The target is methylated-DNA--[protein]-cysteine S-methyltransferase from Limisphaerales.

Target sequence: MRNRSERREAIAGWVGPLPVETDQGCFWAWYSDCGLMALAFPDQAPAPPFEGAVPACVRRWHAQTERAVRAVLAGRTPPVCPPLDWRGATPFQREVWRTLLQIPRGEVRTYGDVARAVGRAGGARAVGRACASNPIPLLVPCHRVIGAGGSLGGFSAGSGWKRKLLALEGAAGIRL

Starting binder sequence: SLEKYRKRAEKVAERLLERLPHIPKEDRSSFRSVATFLAFRFFTHFGFDDEDDDDDYVDYLDRYFDR

All structures and binding effects described here are predicted by computation, and none is measured in a laboratory.

What happens when the binder's Ser33 goes to Asn and Tyr64 to Leu? This candidate is expected to be a much weaker binder than the starting design, which remains the template, the best design so far. Ser33 in helix 2 originally hydrogen-bonds to target Trp30, and Tyr64 in helix 3 rests on target Gly88 and Ala89. The candidate cannot be placed reliably, so its contacts are unknown.

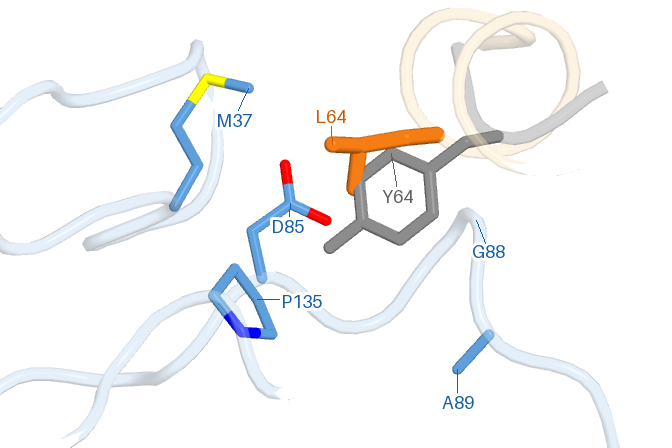
Tyr64 to Leu near target Gly88 and Ala89, with the old side chain gray, the new one orange and target residues blue. These views use one predicted model apiece and draw its polar contacts as dashes; the text counts only contacts that most of the models share.

How does the binder fare with His22 to Ser and His45 to Glu? The pair is predicted to strengthen binding and enters the template. In a loop, Ser22 trades histidine's contacts with target Ser5 and Arg8 for one with Ala10. In helix 2, His45 lies against target Ala132 and Phe155, whereas Glu45 hydrogen-bonds to the backbone of Phe155 and Ser156. A carboxylate suits backbone NH groups, which may help, though either mutation could be responsible.

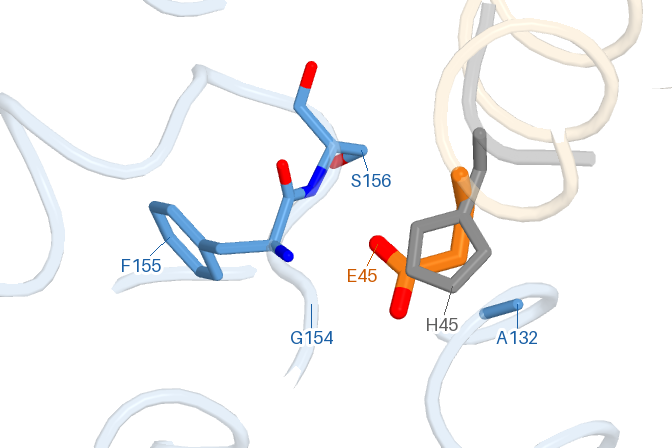
His45 to Glu beside target Ala132, Gly154, Phe155 and Ser156.

What about Val34 to Ile, Leu38 to His and Arg67 to Tyr? A much weaker binder is expected, and the template stands. Ile34 keeps target Trp30 but leaves Trp14 for Met37 and Ala38. His38 puts a polar ring against target Pro135, where leucine offers a nonpolar match. At the binder's end, Tyr67 gives up arginine's salt bridges to target Asp33 and Asp85. Each could plausibly contribute.

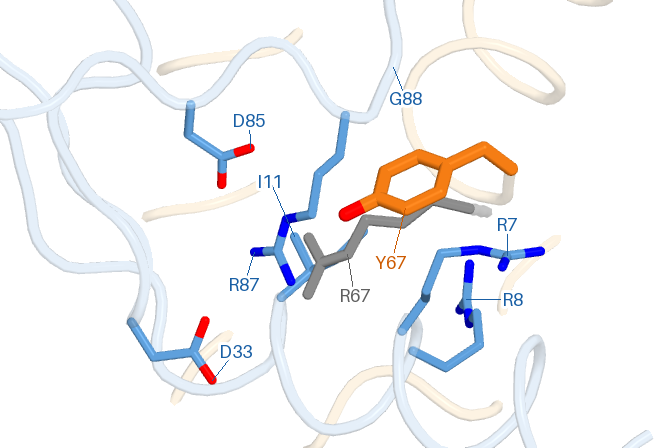
Arg67 to Tyr among target Ile11, Asp33, Asp85 and Arg87.

What follows from Glu14 to Asp, Ser29 to Pro and Ser30 to Thr? Together they are predicted to strengthen binding, and all are carried forward. Binder positions 14 and 29 make no lasting contact before or after. Thr30 retains serine's hydrogen bond to the target's Gly16 backbone and now also nestles against that residue, alongside Trp14 and Val15. Its extra methyl group may improve the fit, and Pro29 may steady the early part of helix 2.

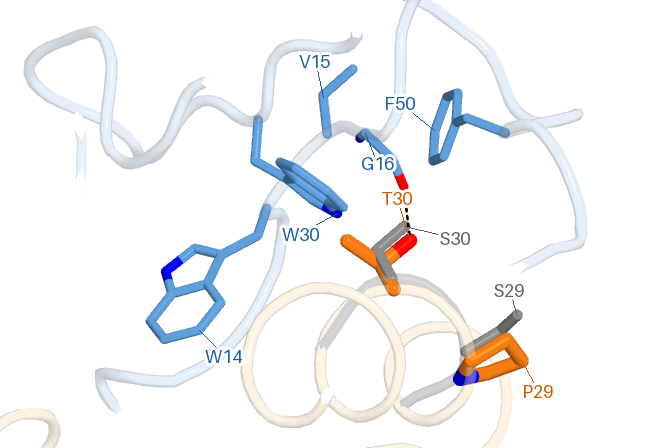
Ser30 to Thr and Ser29 to Pro near target Trp14, Val15 and Gly16.

Where do Asp27 to Gln, Val34 to Leu, Phe46 to Leu and Phe65 to Leu lead? The candidate is expected to be a stronger binder and becomes the template. Gln27 hydrogen-bonds to the target backbone at Trp14, where aspartate uses Gly13. Leu34 keeps both target Trp14 and Trp30, perhaps filling the space by these nonpolar rings better. Leu46 retains only target Ala132, and Leu65 merely grazes target Trp14 and Met37, so phenylalanine seems dispensable at both positions. Meanwhile, binder Phe42 gains target Ser133 and binder Tyr64 gains target Trp97.

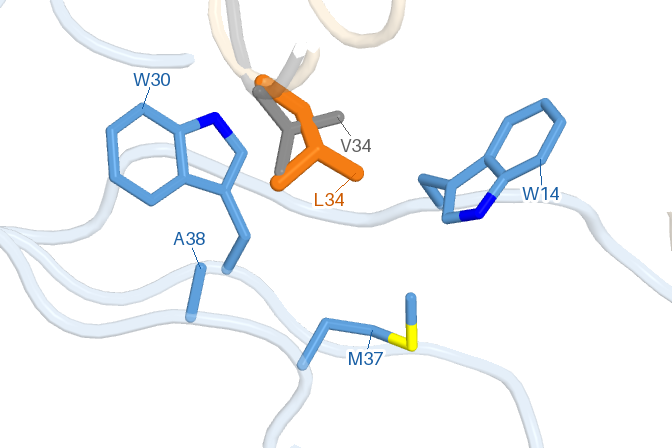
Val34 to Leu beside target Trp14, Trp30, Met37 and Ala38.

Do Phe42 to Val and Tyr64 to Phe make a difference? Predicted binding is about the same, so the template stays. Val42 keeps target Ser133 but loses Ala132, while Phe64 keeps target Gly88 and Ala89 but loses Trp97. Both remain hydrophobic, and the lost contacts appear to matter little here.

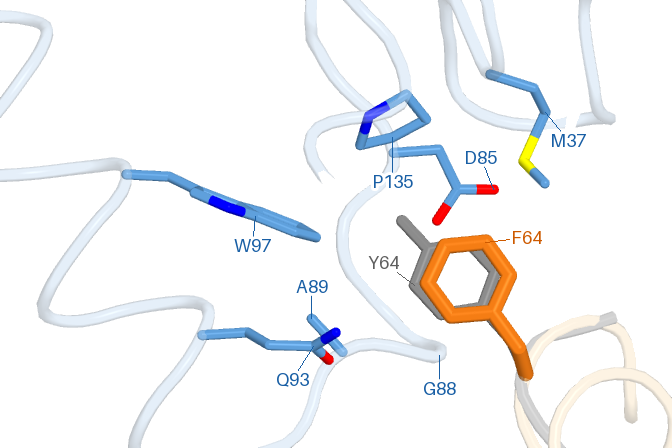
Tyr64 to Phe near target Gly88, Ala89 and Trp97.

What comes of Leu38 to Gln, Phe40 to Leu, Glu45 to Asp and Tyr60 to Asp? The set is predicted to weaken binding greatly and is discarded. In the template, these residues meet target Pro135, Gln44, Ala132 and Gln93, respectively. No dependable arrangement emerges for the candidate. Replacing leucine and tyrosine with strongly polar groups may remove useful nonpolar surface.

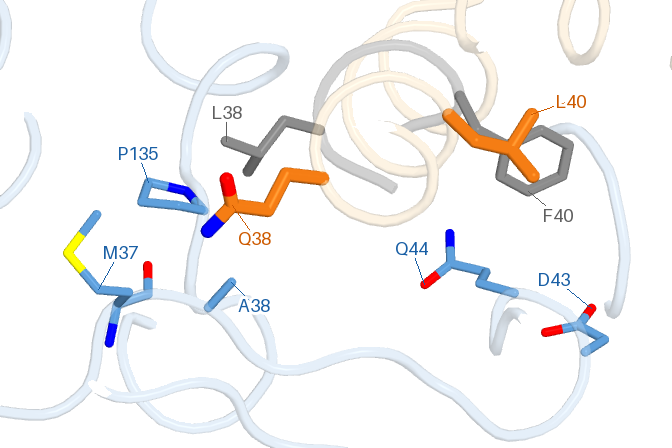
Leu38 to Gln and Phe40 to Leu, overlaid on the template's pose, near target Gln44 and Pro135.

And if Phe31 goes to Tyr, Ser33 to Asp and Tyr64 to Asp? This candidate is expected to be a far weaker binder, leaving the template in place. The original residues touch target Trp14, Trp30 and the patch of Gly88, Ala89 and Trp97, respectively. The new binding geometry is uncertain, but burying carboxylates against such uncharged surfaces would probably be costly.

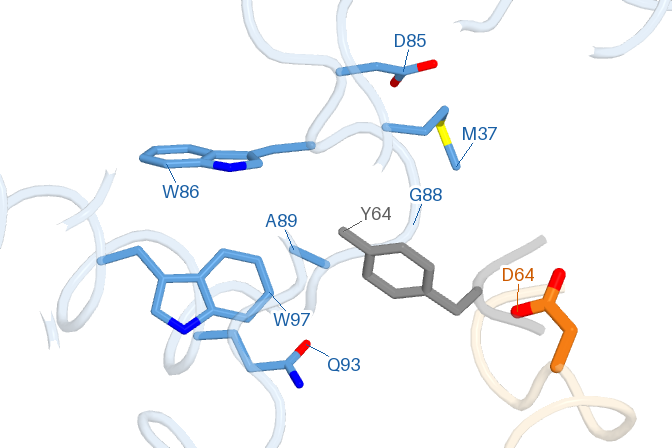
Tyr64 to Asp, overlaid on the template's pose, near target Gly88, Ala89 and Trp97.

What is the effect of Ser33 to Tyr, Arg41 to Lys and Arg63 to Glu? They are predicted to weaken binding sharply and are not kept. Tyr33 spreads across target Ala45 through Pro48 but lacks serine's hydrogen bond to Trp30. Lys41 preserves arginine's backbone hydrogen bond to target Asn134 and adds one to Ser156, but loses that to Cys131. Glu63 gives up the bond to target Gly88. The binder shifts, and its Gln27 and Thr30 part from target Trp14, suggesting that the new contacts displace more useful ones.

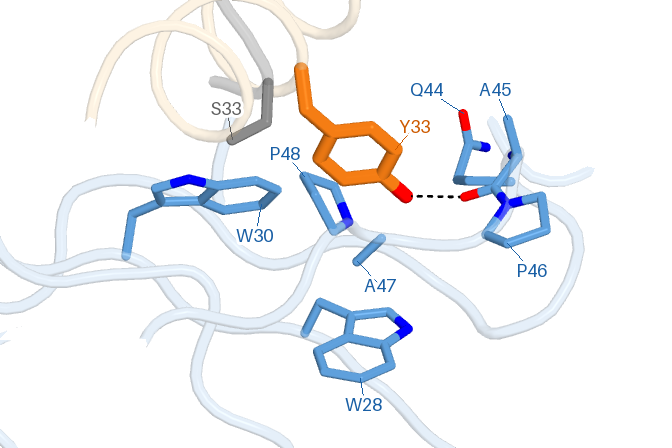
Ser33 to Tyr beside target Trp30, Ala45, Pro46, Ala47 and Pro48.

How do Ala9 to Gly and Tyr64 to Phe play out? The result is expected to be a weaker binder, so the template is unchanged. Binder position 9 stays off the target, while Phe64 keeps tyrosine's partners and adds target Pro135. The contacts offer little explanation. Since Phe64 is tolerated in an earlier candidate, flexible glycine may be destabilizing helix 1, though it is not tested alone.

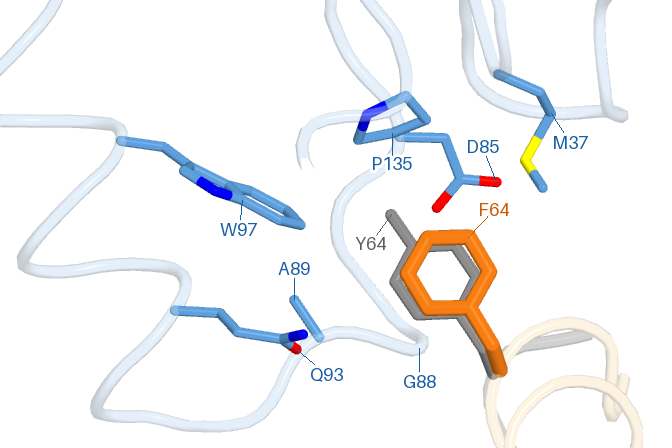
Tyr64 to Phe among target Gly88, Ala89, Trp97 and Pro135.

What do Tyr5 to Trp, Leu46 to Glu and Leu65 to Glu bring? They are predicted to weaken binding considerably, and none is adopted. Binder position 5 has no persistent contact either way. Glu46 leaves target Ala132 and only brushes Gly153, Gly154 and Ser159, while Glu65 loses leucine's light touch on target Trp14 and Met37. The binder moves, and its Phe42 also detaches. Charges may be poorly suited to these nonpolar edges.

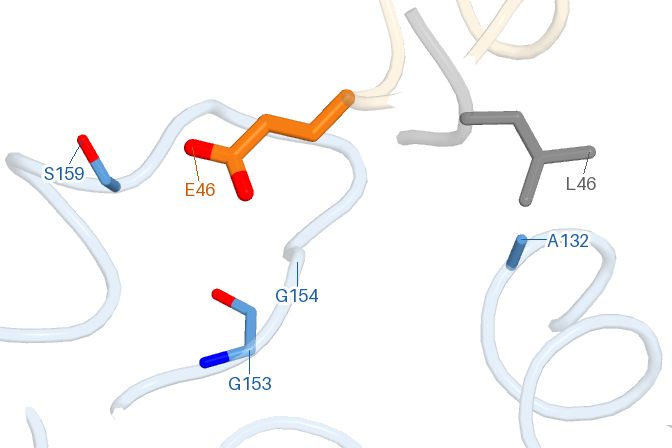
Leu46 to Glu near target Ala132, Gly153, Gly154 and Ser159.

What if Phe42 to Val is paired with Asp53 to His? No real change in binding is predicted, and the template holds. Val42 again touches target Ser133 without Ala132, and loop position 53 stays clear of the target with either side chain.

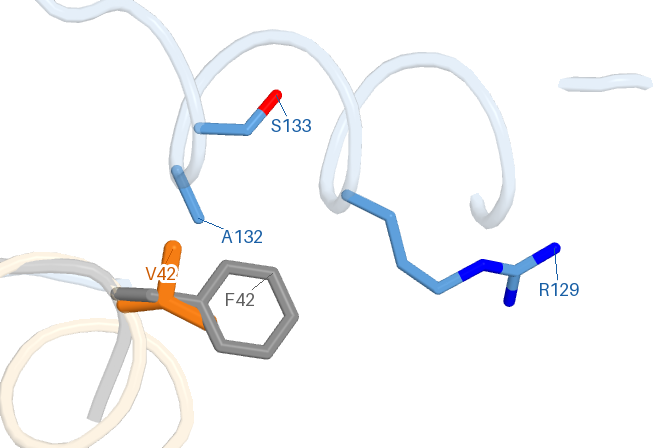
Phe42 to Val beside target Arg129, Ala132 and Ser133.

How does the binder respond to Tyr5 to His and Thr44 to Ser? It is expected to be a weaker binder, and the pair is dropped. Position 5 remains outside the interface, and Ser44 loses threonine's faint contact with target Gln44, Phe155 and Ala157. Farther away, binder Gln27 loses its hydrogen bond to target Trp14. The direct changes are small, so an effect through the binder's own fold is possible.

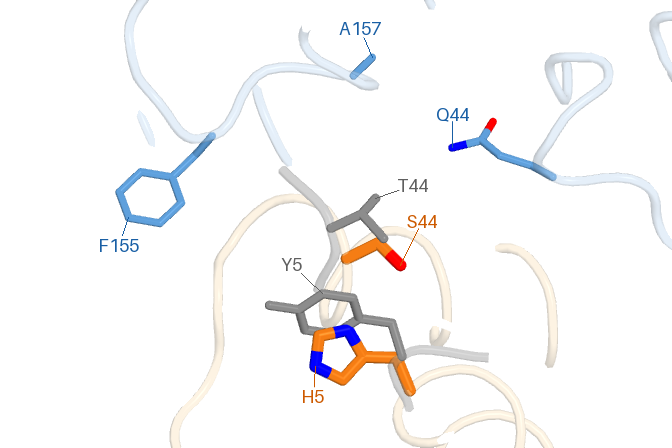
Thr44 to Ser and Tyr5 to His, with target Gln44, Phe155 and Ala157.

What results from Leu2 to Ile, Gln27 to Phe, Leu34 to Tyr and Arg41 to Lys? This combination is predicted to weaken binding severely, so the template stays. Ile2 loses a marginal contact with target Ala157 and Gly158. Phe27 touches target Ala12 but cannot reproduce glutamine's hydrogen bond to Trp14. Tyr34 extends to target Met37 and Ala38, and Lys41 again misses the target's Cys131 backbone. The binder is displaced, perhaps by the larger rings, and its Leu38 leaves target Pro135.

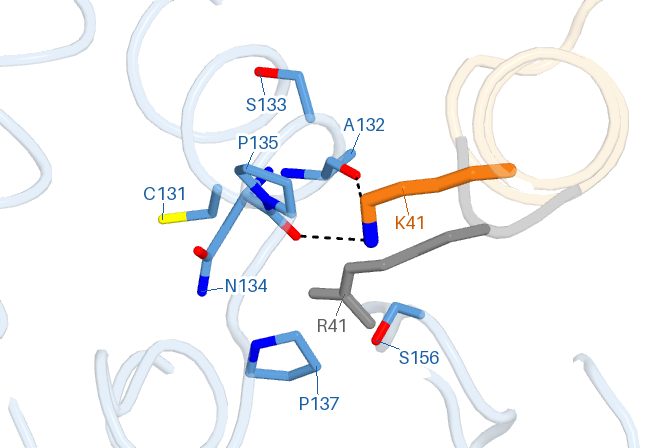
Arg41 to Lys near target Cys131, Asn134, Pro135 and Pro137.

What about Phe37 to Trp, Phe43 to Leu, Glu45 to Met and Tyr60 to Asp? The expectation is a much weaker binder, and the template is retained. Trp37 keeps most of phenylalanine's site, losing target Ala38 but hydrogen-bonding to the Leu39 backbone. Position 43 stays off the target, and Met45 adds target Phe155 and Ser156. Asp60 loses both tyrosine's hydrogen bond and its snug fit with target Gln93. That loss is a plausible cause, as both Asp60 candidates fare badly, but it is never isolated.

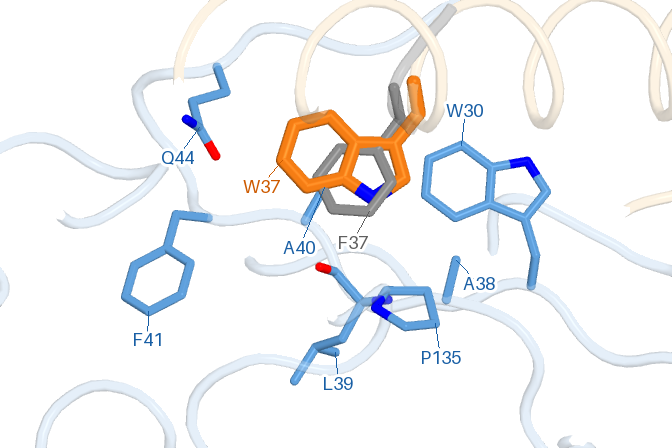
Phe37 to Trp among target Trp30, Ala38, Leu39, Ala40 and Gln44.

How do Gln27 to Phe, Leu34 to Thr and Leu46 to Asn turn out? They are predicted to weaken binding greatly and are left behind. The model finds no trustworthy placement. Glutamine's hydrogen bond to target Trp14 is unavailable to phenylalanine, and polar residues probably cover target Trp14, Trp30 and Ala132 less well than the leucines do.

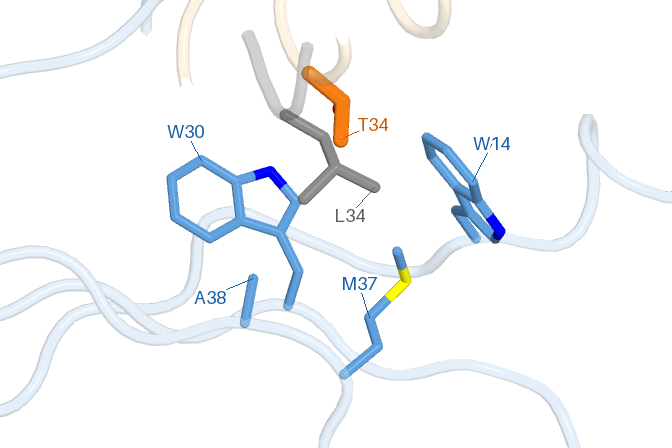
Leu34 to Thr near target Trp14, Trp30, Met37 and Ala38.

What happens with Thr36 to Ser and Phe42 to Val? Predicted binding is essentially level, and the template is kept. Binder position 36 makes no sustained contact in either form, and Val42 still meets target Ser133. With similar outcomes in all three Val42 candidates, the aromatic ring appears optional.

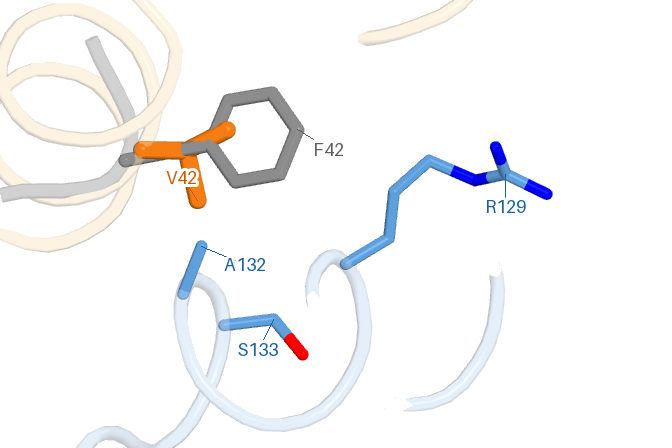
Phe42 to Val near target Arg129, Ala132 and Ser133.

The best design overall is the fifth candidate, expected to be a far stronger binder than the start, with a confidently modelled interface. It carries Glu14 to Asp, His22 to Ser, Asp27 to Gln, Ser29 to Pro, Ser30 to Thr, Val34 to Leu, His45 to Glu, Phe46 to Leu and Phe65 to Leu.

Final binder sequence: SLEKYRKRAEKVADRLLERLPSIPKEQRPTFRSLATFLAFRFFTELGFDDEDDDDDYVDYLDRYLDR

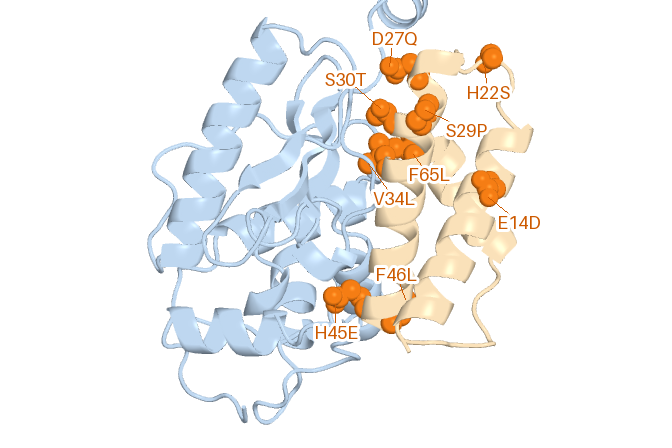
The final complex, with the target pale blue, the binder pale orange and side chains that differ from the start as orange spheres.

The predictions favor a binder whose helix 2 presents a largely hydrophobic face: Phe31, Leu34 and Phe37 over target Trp14, Trp30 and the strand from Ala38 to Ala40, Leu38 on target Pro135, and Leu46 on target Ala132. Position 42 accepts Phe or Val. Around this face they favor hydrogen bonding, from Gln27 and Thr30 to the target backbone at Trp14 and Gly16, from a small Ser33 to target Trp30, and from Arg41 to the target backbone at Cys131 and Asn134. Glu45 is retained, although in the final model it only touches target Ala132. Helix 3 contributes Tyr60 at target Gln93, Arg63 at target Gly88 and an aromatic residue at 64 over target Gly88 and Ala89.

Because the mutations come in groups, the cautions are tentative. The predictions disfavor polar or charged replacements at binder positions 38 and 46, aspartate at 60 or 64, bulky rings at 27, 33 or 34, lysine at 41 and glycine at 9 in helix 1.